The target was an adaptor protein ClpS core domain-containing protein from unclassified Lentisphaerota, possibly one domain of a longer chain: MAMPQPDSTHKTDTVTRKELNPICQVVLFNDEANSMEYVVLCLMQVFGHNLSIAAKIMYEAHHRGRAIAEVEDESPANHHLNQLHTHGLNACVERI

The starting binder was an antibody Fv, numbered sequentially along each chain: VH: QVQLQQSGAELVKPGASVKISCKASGYTFTNFVMNWVKQRPGKGLEWIGQILLEYGLTNYNGKFKGKATLTADKSSSTAYMQFSSLTSEDSAVYFCARSDDDDDNAMLYWGQGTTLTVSS VL: DIQMTQTTSSLSASLGDRVSISCRASQDIDDKLNWYQQKPDGTVKLLIHYADNLFSGVPSRFSGSGFGTDYSLTITNLEQEDIATYFCQQGDSLSSTFGAGTKLEIK

Structure prediction before any mutation:
């Protein structure tokens, strides 16, 4: 396995904090199956975004293939990911 | 200065339809949300719904789904609210009100109100 | 829906007084509480947003406070122009809701 190893001195403090409470981004992907209105309402329901913010996220995913829906701790990020999947949306969680 | 100018008072019969307009000026129409609010005499304020004017995307109070229809004309910076199947309970003053993208959904600027009277 | 309760429907005070108007939400609304003034002529204006942020052009004698479910609007040094009805509104849920209003009269 050719995976790089983290820097033990500086990254040990950073890695420990990230593993205890990692900061993630929930990524929404472009959706050709669902209407734009449905995607927007899902973002509002799942993340509590207002209509304007939810629309910006949806249009960015449409134009660029992906958009950041939220930046949050890993536990709430995974919870919201599951809600997006239940609504039939394509999404993932990425550590940052 | 932001200004919201609403169409004039309406007197209509039960069962009719009406369309109220709200023309926005003094800002770029494309980056905000227009809300609609109902106020019956002696009653409080009731949020009807909102439209993101650039894209025509809507979010309704469930009580008003199927009753109110929100539309927009981006080229004229005008939002519209249409009611169908009017009853006397629809007699009220109706406000348009602009929200920006703040997550508190405050209604920063308000129209002057449009009085609707539904009378047999 | 989130219920917004303003228990005082009417309030009478003198010029120069300090008054507070209370608003309670049926659940935590994360400080997304806004205050509006409706003058007798029907004109509506935003006063306070996000619980305690004074809106542009609003006199500093208006202030907001609170968190969670309990919020207040305070008006100091009451002036004649403050005769109005004051509404709270929550912006936390998909369907926004208002309190029933508190009418302020100057005696």

The site was a largely helical surface, with the target's nonpolar Leu41, Met44, Leu51 and Tyr59 alongside its charged Glu37 and Lys56 and polar Asn50 and Ser52. Heavy-chain loops made most of the starting contacts, with the light chain reaching Met44. All structures and binding outcomes described here were computed, not measured.

## Trial 1: Three heavy-chain loops

Heavy-chain N31S+L57D+D101N replaced Asn31, which grazed target Ser52, and Leu57, which lay against target Glu37. It also replaced Asp101, which formed a backbone hydrogen bond to target Asn50 and a salt bridge with target Lys56. Predicted affinity was far lower, and the complex could not be modelled reliably. Placing a carboxylate beside Glu37 while removing one near Lys56 may have been electrostatically costly.

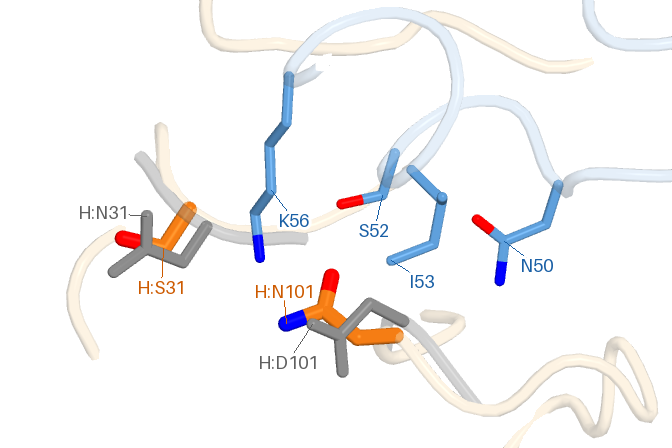
Heavy-chain D101N and N31S, overlaid on the earlier pose near target Asn50, Ser52 and Lys56, with old side chains gray, new ones orange and target residues blue. Only one of the repeated predictions is pictured each time, with dashes for its possible hydrogen bonds; some don't hold up in repeat predictions, and the text doesn't count them.

## Trial 2: Ile51, Asp101 and Asn105

Heavy-chain I51W+D101N+N105S changed Asp101 along with two marginal contacts, Ile51 near target Leu51 and Asn105 near target Asn50. The variant came out behind in the prediction. Trp51 and Ser105 made no lasting contact, while Asn101 kept the backbone bond and touched target Ser52 but lost the salt bridge. The pose shifted, rearranging the contacts around target Leu51. Either the lost charge or the bulky tryptophan could have contributed.

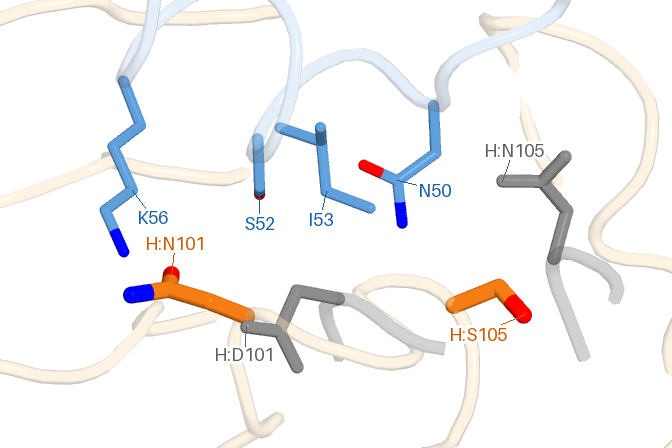
Heavy-chain D101N and N105S near target Asn50, Ser52 and Lys56.

## Trial 3: Phe32

Heavy-chain F32Y added a hydroxyl to a ring that had no consistent contact with the target. Predicted affinity was essentially unchanged. Tyr32 also stayed clear of the interface, which probably explained the indifference.

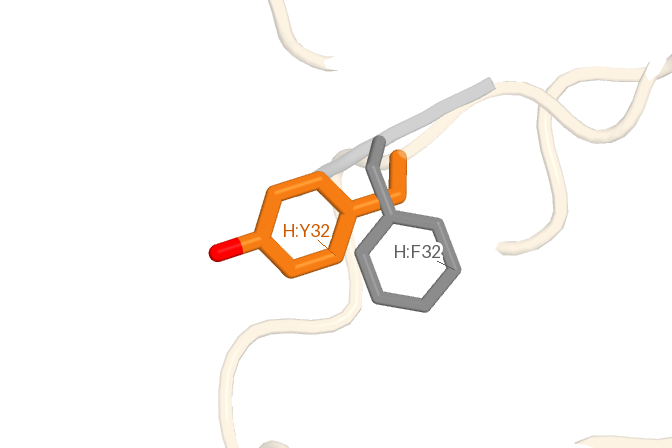
Heavy-chain F32Y, with no target residue close enough to be drawn.

## Trial 4: Three aspartates

Heavy-chain D100I+D101T+D102H replaced an acidic stretch of CDR-H3. Asp100 had brushed target Asn50, Asp101 and Asp102 had made backbone hydrogen bonds to it, and Asp101 had paired with target Lys56. Predicted affinity decreased sharply, and no dependable binding mode emerged. Removing three charges may have altered both the loop's shape and its attraction to Lys56.

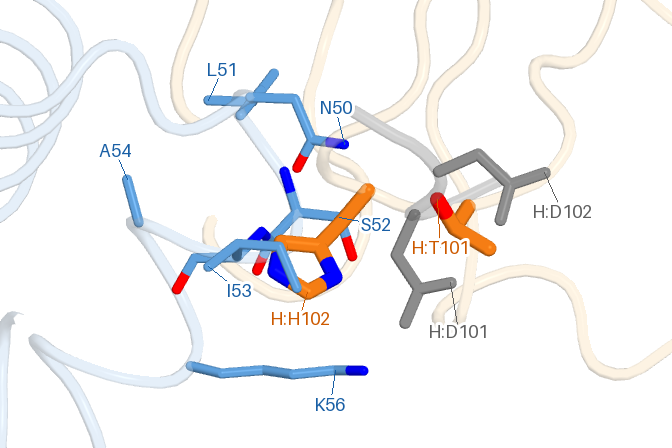
Heavy-chain D101T and D102H, overlaid on the earlier pose near target Asn50, Ser52 and Lys56.

## Trial 5: Tyr55, Leu57 and Leu94

Heavy-chain Y55G+L57S was combined with light-chain L94M. The original residues rested against target Tyr59, Glu37 and Met44, respectively. The combination was predicted to weaken binding greatly and left the pose uncertain. Glycine and serine offer little surface to bury, so lost packing was a plausible cause, although the methionine's share was unknown.

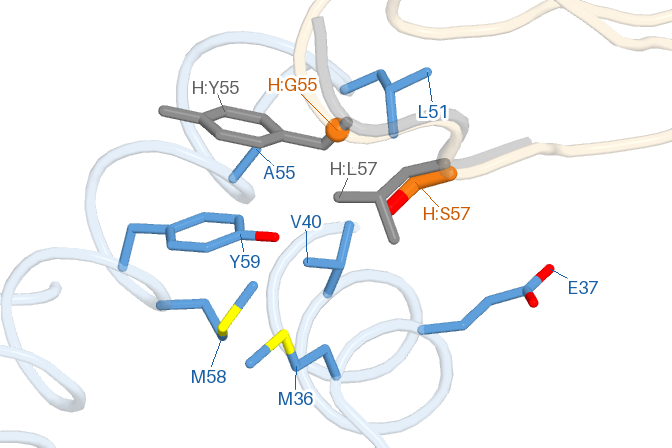
Heavy-chain L57S and Y55G, overlaid on the earlier pose near target Glu37, Ala55 and Tyr59.

## Trial 6: Leu52, Thr58 and Asp102

Heavy-chain L52F+T58P+D102M altered Leu52, which touched target Leu51 and Ser52, and Thr58, which hydrogen-bonded to target Glu37. It also changed Asp102, the backbone partner of target Asn50. This variant fell far behind in the prediction, without a trustworthy pose. Proline has neither a hydroxyl nor a backbone NH to offer Glu37, and the larger ring at position 52 may also have crowded the interface.

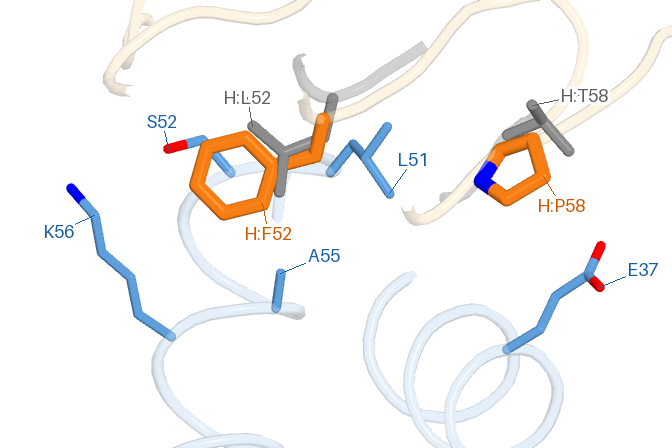
Heavy-chain L52F and T58P near target Glu37, Leu51 and Ser52.

## Trial 7: Phe29, Val33 and Asn105

In heavy-chain F29K+V33L+N105I, only Val33 had sat firmly against the target, at Leu51. Phe29 had no steady partner, and Asn105 only skimmed target Asn50. Predicted affinity stayed about level. Leu33 preserved the nonpolar contact, while Lys29 and Ile105 remained out of play, so the interface apparently gained and lost little.

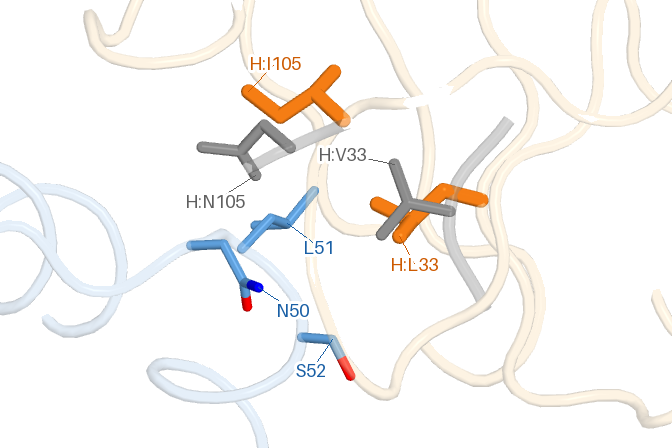
Heavy-chain V33L and N105I near target Asn50, Leu51 and Ser52.

## Trial 8: Leu52, Thr58 and Leu94

Heavy-chain L52N+T58Y was paired with light-chain L94F. These positions had supplied contact with target Leu51 and Ser52, the hydrogen bond to Glu37, and contact with Met44, respectively. Predicted affinity was much lower. With no reliable pose to inspect, the loss could not be assigned to one mutation, though two new aromatic rings may have been hard to accommodate.

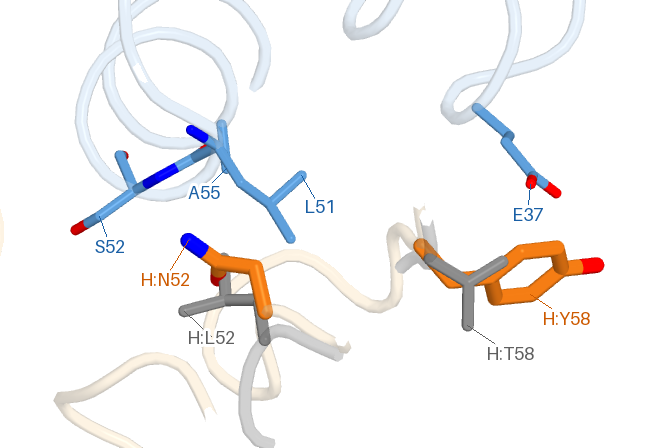
Heavy-chain L52N and T58Y, overlaid on the earlier pose near target Glu37, Leu51 and Ser52.

## Trial 9: Thr58

Heavy-chain T58Y alone replaced the threonine bonded to target Glu37. It was predicted to weaken binding severely, again leaving the pose unresolved. Tyrosine carries its hydroxyl much farther from the backbone, so it probably could not reproduce threonine's bond. This mutation was enough to account for the outcome of trial 8, which therefore said little about the other two.

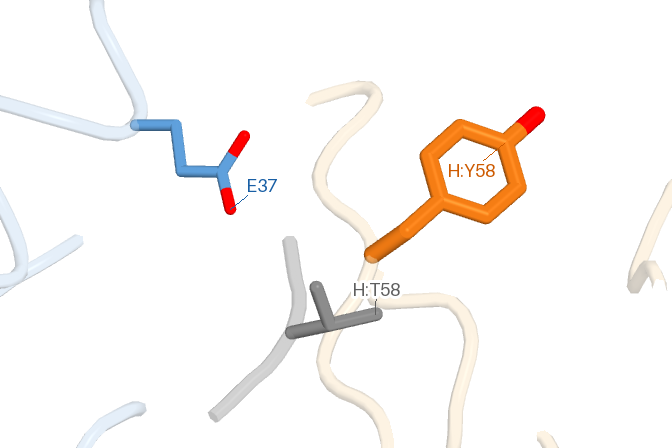
Heavy-chain T58Y beside target Glu37.

## Trial 10: Asp102

Heavy-chain D102E lengthened a residue whose backbone hydrogen bond reached target Asn50. The prediction showed no appreciable change in affinity. Glu102 kept the bond and the charge, consistent with a contact that depended little on side-chain length.

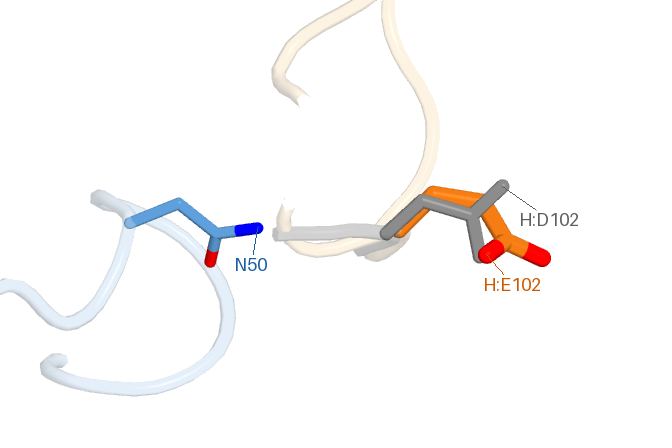
Heavy-chain D102E beside target Asn50.

## Trial 11: Leu57, Asn105 and Leu94

Heavy-chain L57F+N105D was joined by light-chain L94I. Leu57 had leaned on target Glu37, Asn105 had grazed Asn50, and Leu94 had touched Met44. Predicted affinity increased, and this variant replaced the starting design as the current lead.

Phe57 reached target Met36, Val40, Ala55 and Met58 as well as Glu37, and heavy-chain Thr58 gained a backbone hydrogen bond to Glu37. Asp105 and Ile94 kept their predecessors' contacts. Filling this nonpolar patch with a ring was the likeliest source of the gain. That reading also fitted the losses in variants with aspartate or serine here, though position 57 was never changed alone.

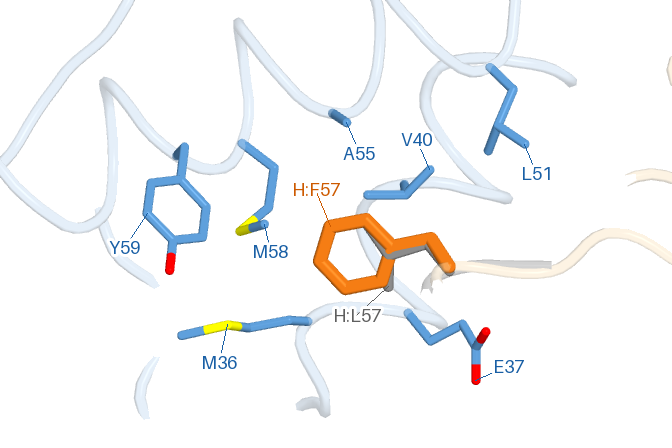
Heavy-chain L57F among target Met36, Glu37, Val40, Ala55 and Met58.

## Trial 12: Asn31, Leu52 and Leu108

Heavy-chain N31D+L52D+L108A was applied to the current lead, in which Leu52 touched target Leu51 and Ser52, while Asn31 and Leu108 had no stable contact. The variant came out ahead in the prediction, and all three mutations were carried forward.

Asp52 lay against target Leu51 and Ala55, whereas Asp31 and Ala108 stayed off the target. Elsewhere in the heavy chain, Tyr55 gained contact with target Ala55 and Lys56, and Asp104 formed a hydrogen bond to target Ser52. Val33 loosened from target Leu51, and Asp101 lost its backbone bond to target Asn50. The smaller residue at position 52 may have let the loops settle differently, but no mutation could be credited individually.

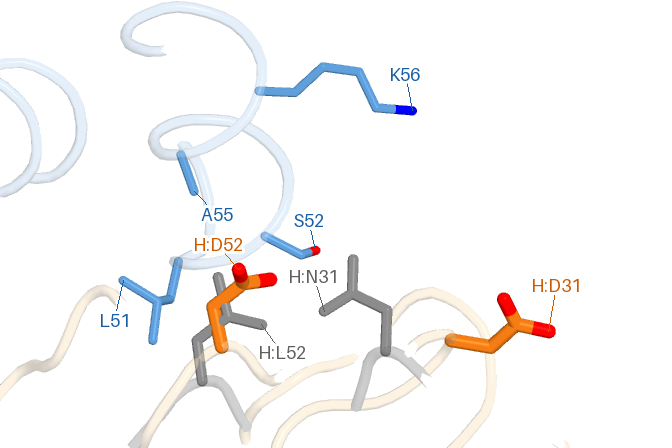
Heavy-chain L52D and N31D near target Leu51, Ser52, Ala55 and Lys56.

## Trial 13: Leu53

Heavy-chain L53M exchanged a residue with no persistent target contact. Predicted affinity held roughly steady, and the mutation was not retained. Met53 also stayed off the target, and although heavy-chain Val33 regained contact with target Leu51, this brought no evident benefit.

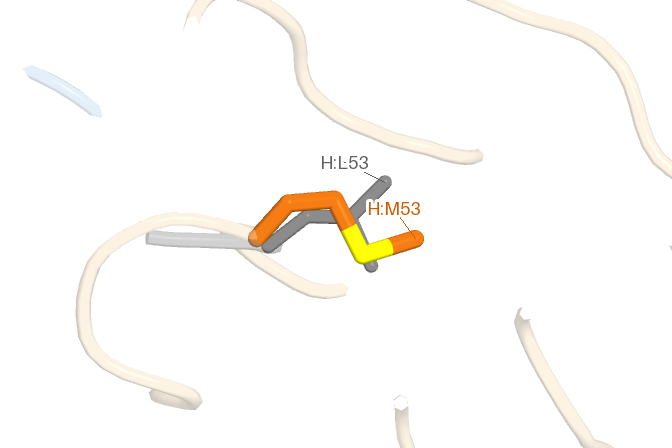
Heavy-chain L53M, with no target residue within drawing range.

## Trial 14: Asp104

Heavy-chain D104E extended a side chain that lay against target Asn50 and hydrogen-bonded to the backbone of Leu51 and Ser52, as well as to the Ser52 side chain. The mutation was predicted to strengthen binding and gave the new current lead. Glu104 had the same partners, so the contacts alone did not explain the gain. The extra methylene may have let the carboxylate meet these donors with less strain.

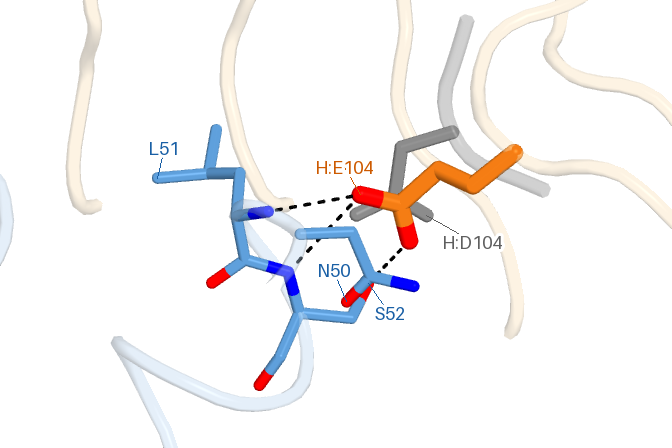
Heavy-chain D104E beside target Asn50, Leu51 and Ser52.

## Trial 15: Val33, Tyr55 and Ile94

Heavy-chain V33N+Y55M was combined with light-chain I94L. Val33 had lightly touched target Leu51 and Ser52, Tyr55 had covered Ala55, Lys56 and Tyr59, and Ile94 had met Met44. Predicted affinity dropped steeply, and the current lead stood.

Asn33 hydrogen-bonded to target Ser52, Met55 kept the tyrosine's partners, and Leu94 reached target Gln45 as well as Met44, so the contacts gave no clear explanation. A flexible methionine may have fitted less well than a flat ring, or asparagine may have been costly to bury near target Leu51.

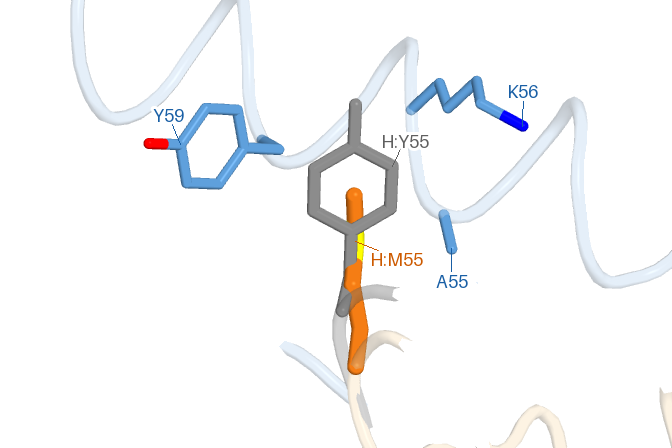
Heavy-chain Y55M against target Ala55, Lys56 and Tyr59.

## What the target favored

The best design came from trial 14 and carried heavy-chain N31D+L52D+L57F+D104E+N105D+L108A with light-chain L94I. Its predicted affinity was far higher than the starting design's, and its interface was modelled with confidence.

Final sequence: VH: QVQLQQSGAELVKPGASVKISCKASGYTFTDFVMNWVKQRPGKGLEWIGQIDLEYGFTNYNGKFKGKATLTADKSSSTAYMQFSSLTSEDSAVYFCARSDDDDEDAMAYWGQGTTLTVSS VL: DIQMTQTTSSLSASLGDRVSISCRASQDIDDKLNWYQQKPDGTVKLLIHYADNLFSGVPSRFSGSGFGTDYSLTITNLEQEDIATYFCQQGDSISSTFGAGTKLEIK

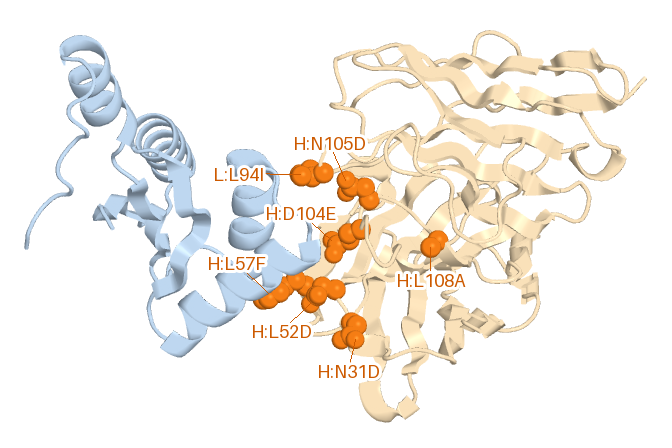
The final complex, with the target pale blue, the binder pale orange and side chains that differ from the start as orange spheres.

The predictions favored an interface built around heavy-chain CDR-H2. It had an aromatic ring at position 57 for target Met36, Val40, Ala55 and Met58, tyrosine at 55 across target Ala55, Lys56 and Tyr59, and threonine at 58 to hydrogen-bond with target Glu37. In CDR-H3, glutamate at 104 was preferred to aspartate for the donors of target Leu51 and Ser52. Heavy-chain Gln50 and the compact Asp52 bordered target Leu51, heavy-chain Asn59 met Leu41 and Met44, and a branched nonpolar residue at light-chain 94 covered Met44.

The clearest change to avoid was replacing heavy-chain Thr58 with tyrosine. On the weaker evidence of combined mutations, the predictions also disfavored proline at heavy-chain 58, small polar residues at 57, loss of the ring at 55 and removal of negative charge from CDR-H3. Conservative changes away from the interface made little difference, and additional contacts did not by themselves mean higher predicted affinity.